# Reading an antibody interface on TusB

A histidine set in a helix stands out among the strands and loops of one face of the sulfurtransferase complex subunit TusB, from a Xanthomonadales bacterium. TusB is our target, and the binder is an antibody Fv with a heavy chain (HC) and a light chain (LC).

Target sequence: MDSNLHLVLGSADSFDACRQFVRQGDAVLLADAGVMALAGDLTGFSSEVPLLALHADVAARGLLQRAQTLPVQLVDDAQWAELVTAHTHTLSWK

Starting binder: VH: EVQLLESGGGLVQPGGSLRLSCAASGFTFSDYFMSWVRQAPGKGLEWVSTISIDGSLTYDAESVKGRFTISRDNSKNTLYLQMNSLRAEDTAVYYCAKLEKYYSGGKQSYWFDPWGQGTLVTVSS VL: QSALTQPRSVSGSPGQSVTISCTGTRSERLVGYSISWYQQHPGKAPKVIIYDASKRPSGVPDRFSGSKSGNTASLTISGLQAEDEADYYCSALSRLYALFGGGTKVTVL

Computed backbone of the complex, before any changes:
């Protein structure tokens, strides 16, 4: 069965577009400007789909304290590489 | 010296309601996500619900969504589970668990430590 | 059904080793999540014996070890003792949710 890692790079709008296509077995990784989705509204995002964010990018944008109150897991580059190998495809959202 | 003490279990008819409490001590309660995990008699562990540090976000297992509500009062160091529309399959020992955390260079790890002793909920006609 | 697959039971004689596997389903991935193992004696609350896939909390004997490779985690109990007879659960955790395996009964023969 195919599984997608959704790499959200562009913005909170990119996350909103991405969430329409997320399915069971997928994961969402926020990186670069995509971490700005954490400043927005995460209401209604599936509780069964992992939501992750690259720690360095969250820190660079001053979002660490906000992330501590949200259902997001912060990951490093090594964990990003593991996520890529764990999914059939990686889809980028800009 | 970290302690979690559940209370509020008992016998209730199907369709009824109960409210469970978990009194926490020995740690800064407001720094940790908290969870309820249940175990039906003779069965395995089943995660029920998790609540964020300020209570603003909750996640529920599909089996209880819309019927159970997790909440917390950080001023009283207390975690709650409001259980409505109870069914026979909700019969279980309900455990309160602290979500322990470890941070290392942007990597976060979580596990349940400690667990309370549990409180028994029996849903029976 | 459990999101994580464990054998229902394993057994060994005192002094032997047993290994319990925990495998994520296709829709549940272990990568990027914290793996932990819990021991539960009859009538008692669960107790963590391995966290972060391979680390032991203070007070847990070094005969308990854990590992993870790909989508499978393993708990090994070496030098099996009578007191190790219990149920063992794997879990994959995040702030978002927690998954448990169905549990494995360890019997000491």
């Amino acid at each position: 069965m195919d599984s997608n890692l959704h790499l959200v790079l562009g913005s909170a709008d990119s996350f909103d577009a991405c969430r329409q296509f997320v399915r069971q077995g997928d994961a969402v990784l926020l990186a670069d400007a995509g971490v700005m989705a954490l400043a927005g509204d995460l209401t209604g995002f599936s509780s069964e789909v992992p939501l992750l964010a690259l720690h360095a990018d969250v820190a660079a944008r001053g979002l660490l304290q906000r992330a501590q109150t949200l259902p997001v897991q912060l990951v490093d580059d090594a964990q990003w590489a593991e996520l890529v190998t764990a999914h059939t495809h990686t889809l980028s959202w800009k | 010296e970290v302690q979690l003490l559940e209370s509020g279990g008992g016998l209730v008819q199907p369709g009824g309601s109960l409210r469970l409490s978990c009194a926490a001590s020995g740690f800064t309660f407001s720094d940790y996500f908290m969870s309820w995990v249940r175990q039906a008699p003779g069965k395995g562990l089943e995660w029920v619900s998790t609540i964020s540090i300020d209570g603003s976000l909750t996640y529920d297992a599909e089996s209880v969504k819309g019927r159970f509500t997790i909440s917390r009062d950080n001023s009283k160091n207390t975690l709650y589970l409001q259980m409505n529309s109870l069914r026979a399959e909700d019969t279980a020992v309900y455990y309160c668990a602290k979500l322990e955390k470890y941070y290392s260079g942007g990597k976060q790890s979580y596990w349940f430590d400690p667990w309370g002793q549990g409180t028994l909920v029996t849903v029976s006609s | 059904q459990s999101a994580l697959t464990q054998p229902r039971s394993v057994s060994g004689s005192p002094g032997q080793s047993v290994t319990i596997s925990c495998t994520g389903t296709r829709s549940e991935r272990l990568v990027g999540y914290s793996i932990s193992w819990y021991q539960q004696h009859p009538g008692k609350a669960p107790k963590v014996i391995i966290y972060d896939a391979s680390k032991r909390p203070s007070g847990v004997p070094d005969r308990f070890s854990g590992s993870k490779s790909g989508n499978t985690a393993s708990l090994t109990i070496s030098g099996l003792q009578a007191e190790d007879e219990a149920d063992y659960y794997c879990s994959a955790l995040s702030r978002l949710y927690a998954l448990f395996g169905g549990g494995t009964k360890v019997t000491v023969l």

All structures and binding effects here come from computation, not from experiments. Numbering runs sequentially along each chain. Each round mutates the working design, the best so far. The starting binder cannot be placed reliably on the target.

## Round 1: HC L57->F

Would you order this CDR-H2 variant, expecting better binding?

Result: Yes, predicted binding improves greatly. The binder now has a well-defined position, with HC F57 against target L42, T43, L70 and P71. A broad aromatic ring probably covers this largely nonpolar patch better than leucine. This becomes the working design.

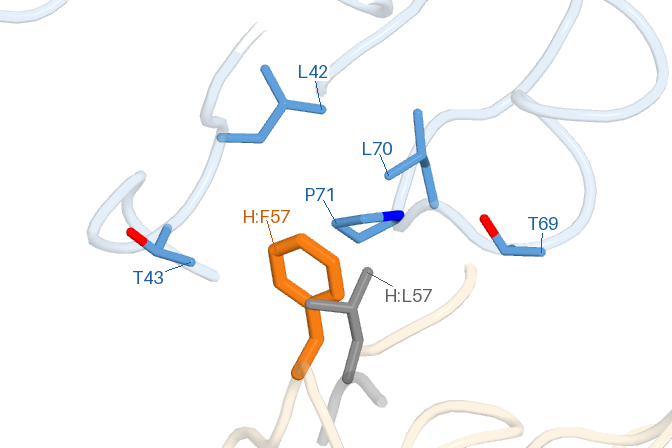
HC L57->F beside target L42, T43, L70 and P71, with the old side chain gray, the new one orange and target residues blue. Here and below, any dashes link polar atoms that lie close in one sampled model; the text follows the consensus of the predictions, so the two can differ.

## Round 2: HC G106->V

Does valine in CDR-H3 improve, impair or maintain binding?

Result: It likely impairs it. Glycine only grazes target H55, L74, V75 and D76. Valine presses against H55 and D76, but HC Q108 loses its backbone hydrogen bond with target L74. The branched side chain may distort the loop, and glycine stays.

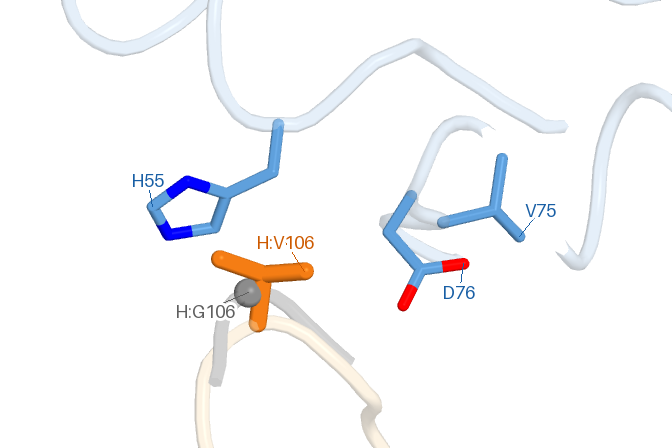
HC G106->V near target H55, V75 and D76.

## Round 3: HC G106->R and LC L96->E

Is this pair better, worse or the same?

Result: Far worse in the prediction, with no dependable binding position. LC L96, in CDR-L3, had rested on target P71, where a charge may be unwelcome. Either mutation could be responsible, and neither is kept.

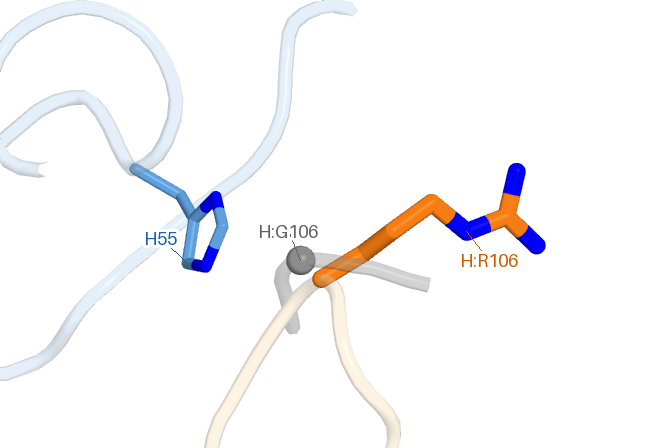
HC G106->R near target H55.

## Round 4: HC K101->Y and HC G106->R

Is this CDR-H3 pair worth ordering?

Result: Yes, predicted binding is far better, and both mutations are kept. Their direct contacts explain little: HC Y101 only brushes target Q68, as lysine did, and HC R106 skims target H55, V75 and D76.

Their neighbors, however, gain hydrogen bonds: the HC G105 backbone to target H55, HC Q108 to target Q68, and HC Y110 to the target V72 backbone. The loop may be better seated, though neither mutation can be credited alone. Arginine at 106 is evidently tolerable here, which casts suspicion on LC L96->E in round 3.

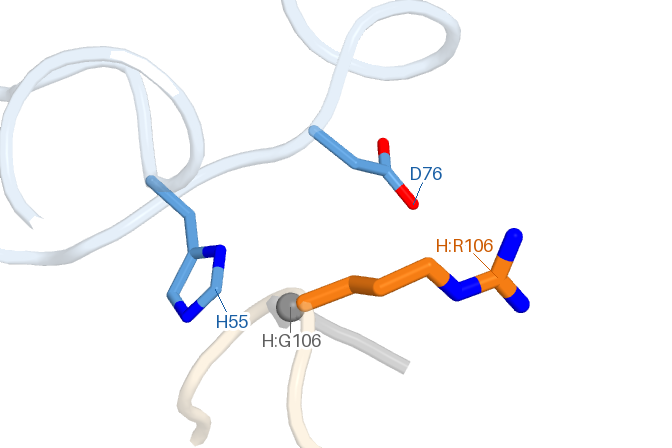
HC G106->R near target H55 and D76.

## Round 5: HC F33->V

What is your estimate for valine in CDR-H1?

Result: It likely impairs binding severely, leaving the binder's position uncertain. HC F33 lies against target T69 and P71, and valine is probably too short to replace that ring. Phenylalanine stays.

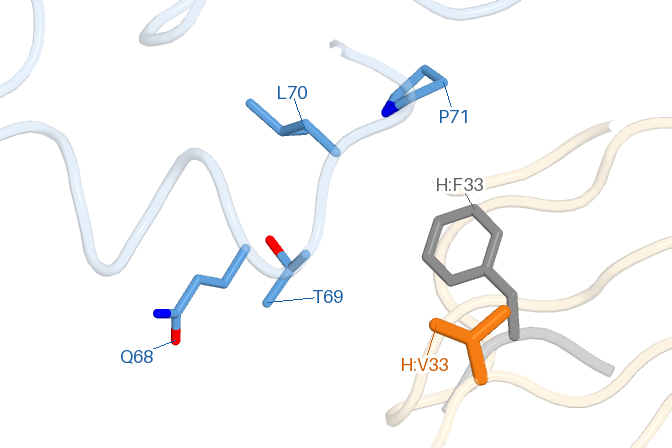
HC F33->V near target T69, L70 and P71.

## Round 6: LC Y97->A

Is alanine in CDR-L3 better, worse or the same?

Result: Worse, as modelled. Tyrosine covers target S47 and E48, while alanine reaches only S47. HC Y59 and LC Y33 also lose hydrogen bonds to target E48. New contacts elsewhere apparently fail to compensate, so tyrosine remains.

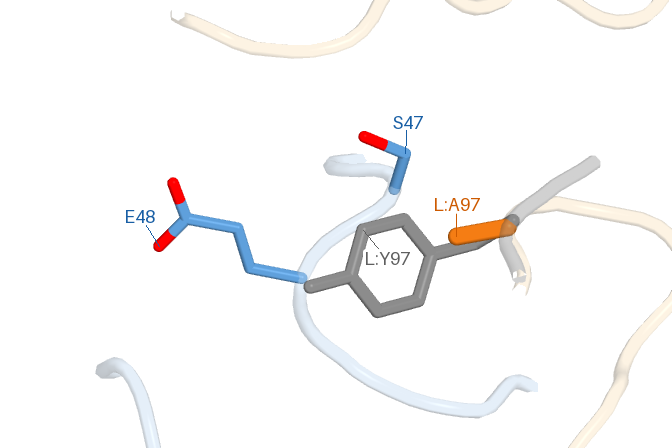
LC Y97->A near target S47 and E48.

## Round 7: HC F33->T and LC R26->H

Would you order these mutations in CDR-H1 and CDR-L1?

Result: No, predicted binding drops sharply, and no reliable arrangement emerges. LC R26 had only light contact near the target's N-terminus and G25. Given round 5, losing the HC F33 ring is the likelier cause, though this pair cannot prove it. Both are discarded.

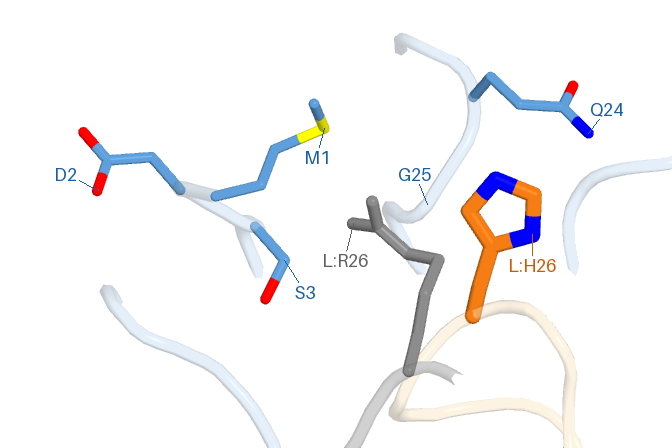
LC R26->H near target M1, D2, S3, Q24 and G25.

## Round 8: HC R106->F

Does an aromatic ring here improve, impair or maintain binding?

Result: It likely impairs it. Phenylalanine skims target H55, V75 and D76 just as arginine does, but HC Q108 loses its hydrogen bond to target Q68. A flexible, positive side chain may suit the surroundings of acidic D76 better. Arginine stays.

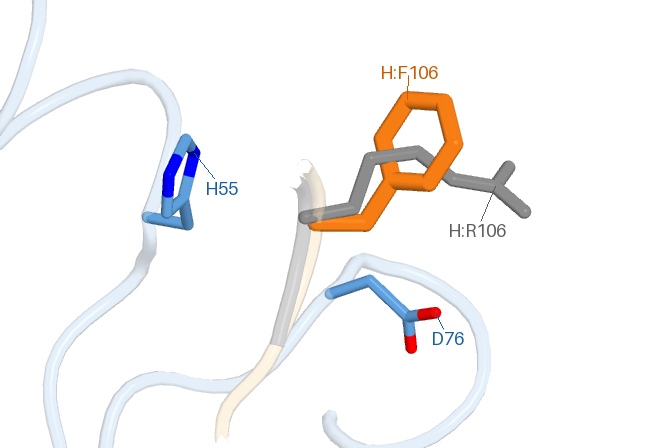
HC R106->F near target H55 and D76.

## Round 9: HC K107->R

Is this CDR-H3 exchange better, worse or the same?

Result: Better, by prediction, and it joins the working design. Both side chains lie against target V75 and Q79, but HC Q108 now gains a hydrogen bond to the target L74 backbone. Arginine's broader tip may steady the loop along this strand.

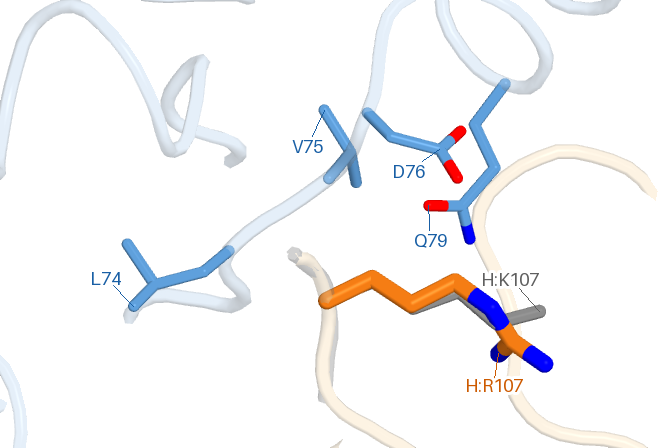
HC K107->R near target L74, V75, D76 and Q79.

## Round 10: HC R107->G and LC R95->W

Should this pair go on your order?

Result: No, computed binding falls steeply, and the binder can no longer be placed with confidence. Glycine removes the side chain that met target V75 and Q79. LC R95, in CDR-L3, had hydrogen-bonded to the backbone of target A67, Q68 and L70 while touching P71 and V72. Tryptophan is unlikely to reproduce that network. Either loss could matter, and both arginines stay.

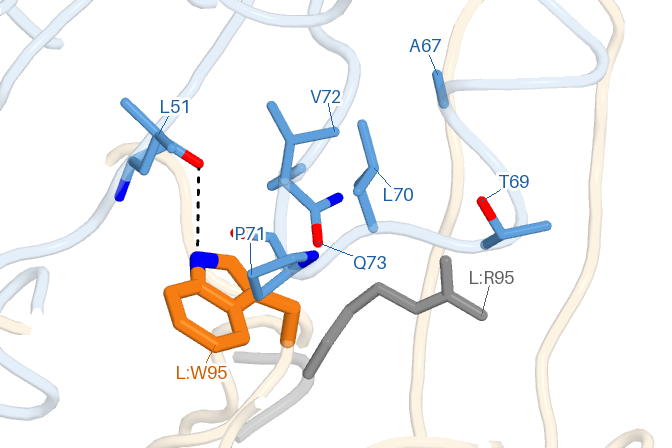
LC R95->W near target A67, L70, P71 and V72.

## Round 11: HC Q108->V

How do you expect valine at this CDR-H3 position to fare?

Result: It likely impairs binding greatly. Valine keeps the packing and backbone pairing with target L74, but loses glutamine's side-chain hydrogen bonds to target Q68 and the L74 backbone, plus a backbone bond to Q73. A new salt bridge between HC R107 and target D76 does not rescue it. The polar amide seems important, and glutamine stays.

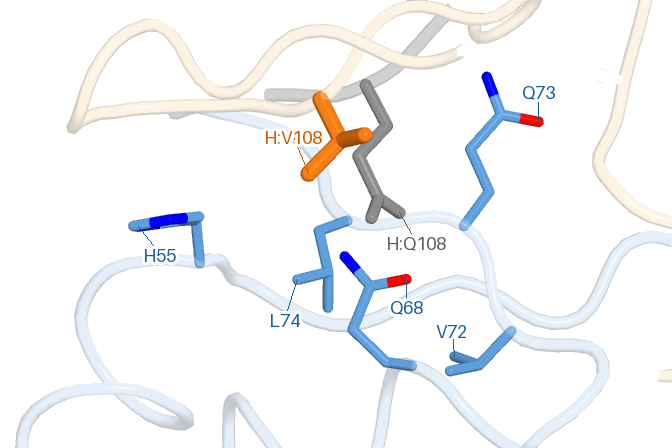
HC Q108->V near target Q68, Q73 and L74.

## Round 12: HC R106->Y and HC R107->K

Is this combination better, worse or the same?

Result: Far worse in the model, so it is dropped. Tyrosine settles against target H55, but HC Y103 and G105 lose their hydrogen bonds to that histidine. Lysine keeps contact with target Q79 and loses V75. Rounds 8 and 9 suggest that both mutations may contribute.

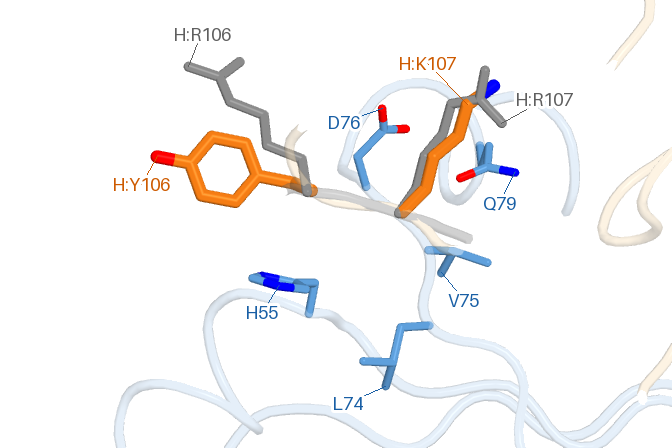
HC R106->Y and HC R107->K near target H55, V75, D76 and Q79.

## Round 13: HC Y59->N and LC G32->A

Would you order this CDR-H2 and CDR-L1 pair?

Result: Yes, predicted binding improves, and both are carried forward. Asparagine keeps contact with target S47 but gives up tyrosine's packing and hydrogen bond with E48. Alanine rests on target P50, which glycine only grazed.

LC R29 also gains contacts with target M1 and S3, while some others disappear, including the HC G105 bond to target H55. The added methyl may improve the fit at P50, but its share of the gain is unknown.

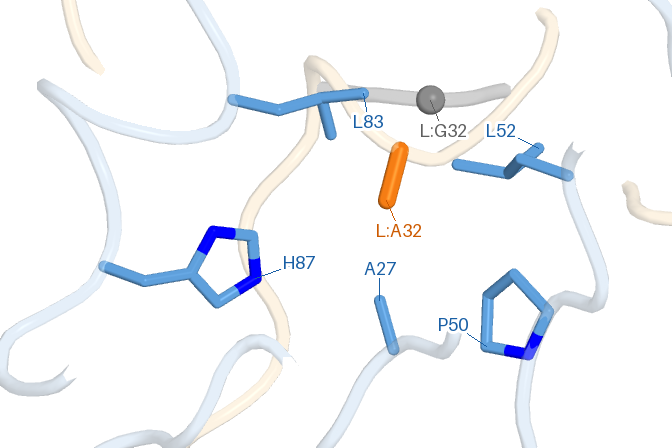
LC G32->A near target P50, L52 and L83.

## Round 14: HC Y103->R and LC L96->K

Do these positive charges improve, impair or maintain binding?

Result: They likely impair it badly and are not kept. In CDR-H3, arginine retains only a faint touch on target H55. Lysine still meets target P71 and adds hydrogen bonds to the target S46 and V49 backbone, yet HC F57 loses target L42, T43 and L70. That disruption may outweigh the new bonds, though either mutation could cause it.

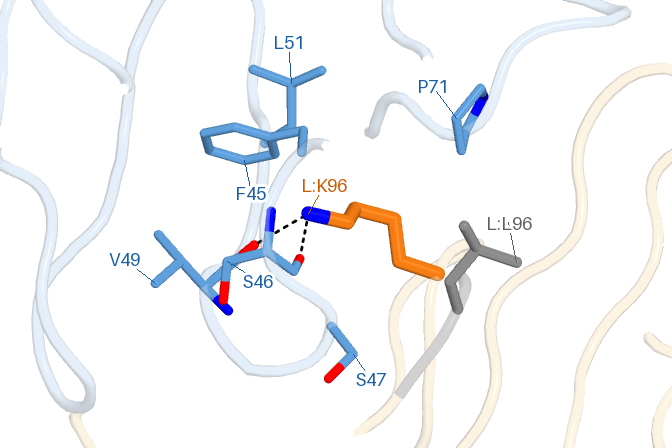
LC L96->K near target S46, S47, V49 and P71.

## Round 15: LC Y33->N and LC Y97->E

Is replacing both tyrosines better, worse or the same?

Result: Predicted to be far worse, so both tyrosines stay. Asparagine, in CDR-L1, leaves target P50 and only brushes Q73. Glutamate holds no lasting contact, perhaps repelled by target E48, where tyrosine had rested. HC Q108 also loses hydrogen bonds to target Q73 and L74.

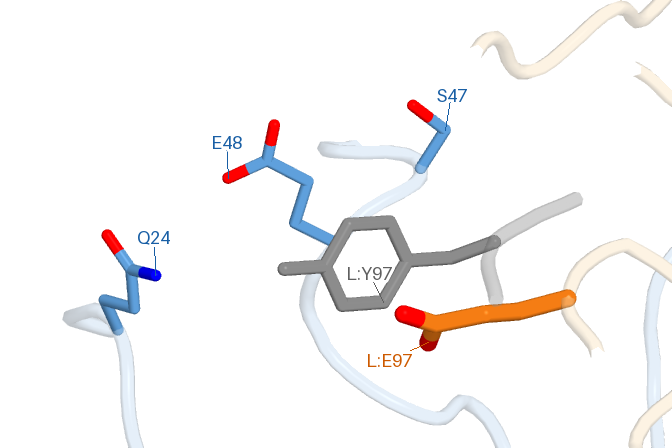
LC Y97->E near target S47 and E48.

## Round 16: LC Y33->L

Is the leucine variant one to order?

Result: No, expected binding drops heavily. Leucine hardly reaches target P50, and HC F57 slips off target T43 and L70. Flat aromatic rings often stack well on proline, which may explain why a nonpolar side chain alone falls short. Tyrosine is retained.

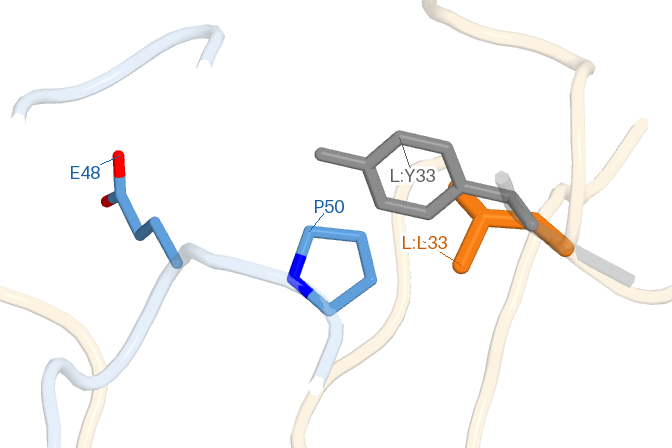
LC Y33->L near target E48 and P50.

## Round 17: HC Y103->F

Does removing this hydroxyl improve, impair or maintain binding?

Result: It likely maintains it. Tyrosine lightly touches target H55, Q68 and L74. Phenylalanine sits more firmly on L74, while LC S34 loses a hydrogen bond to target Q73. The hydroxyl appears dispensable, but the working design is unchanged.

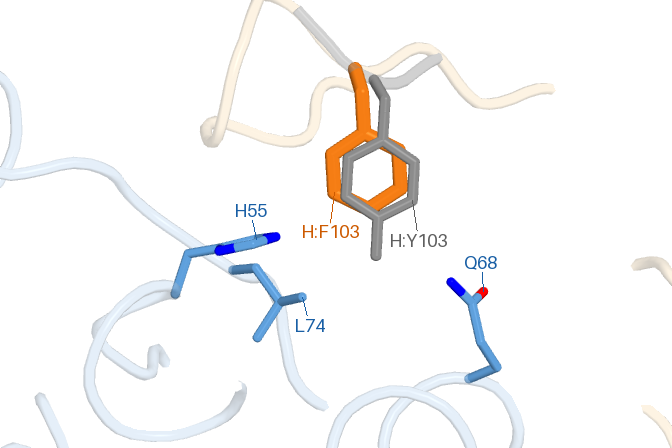
HC Y103->F near target H55, Q68 and L74.

## What TusB wants from a binder

The best design comes from round 13 and carries HC L57->F, Y59->N, K101->Y, G106->R and K107->R, with LC G32->A. It has a confidently modelled interface and is predicted to bind far better than the start.

Final binder: VH: EVQLLESGGGLVQPGGSLRLSCAASGFTFSDYFMSWVRQAPGKGLEWVSTISIDGSFTNDAESVKGRFTISRDNSKNTLYLQMNSLRAEDTAVYYCAKLEYYYSGRRQSYWFDPWGQGTLVTVSS VL: QSALTQPRSVSGSPGQSVTISCTGTRSERLVAYSISWYQQHPGKAPKVIIYDASKRPSGVPDRFSGSKSGNTASLTISGLQAEDEADYYCSALSRLYALFGGGTKVTVL

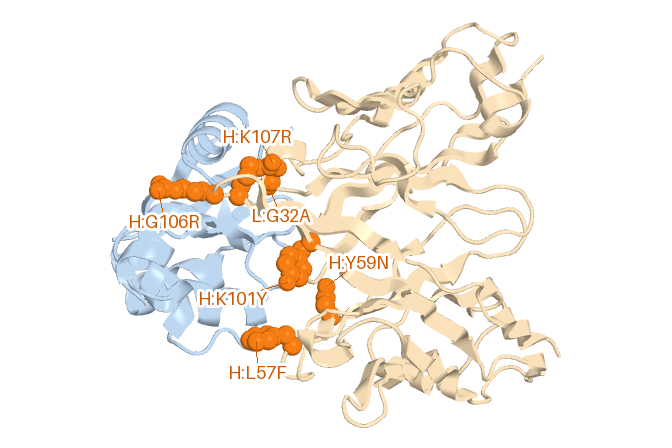
The final complex, with the target pale blue, the binder pale orange and the side chains that differ from the start as orange spheres.

The predictions favor aromatic rings on the target's prolines: HC F33 and F57 around target P71, and LC Y33 on target P50. They also favor LC Y97 against target E48. Smaller nonpolar residues, LC L96 and A32, complete this packing, though neither is tested alone.

Exposed target backbone appears to need precise polar partners, with HC Q108 along target Q73 and L74, and LC R95 at target A67, Q68 and L70. Near target H55 and D76, arginine is favored at HC 106 and 107.

The predictions argue against shrinking the contacting rings at HC 33, LC 33 and LC 97, or putting valine or an aromatic at HC 106. More tentatively, since these mutations come only in pairs, avoid charge at LC 96 and an acid facing target E48. A new local contact is a poor bargain when it unseats the rest of the interface.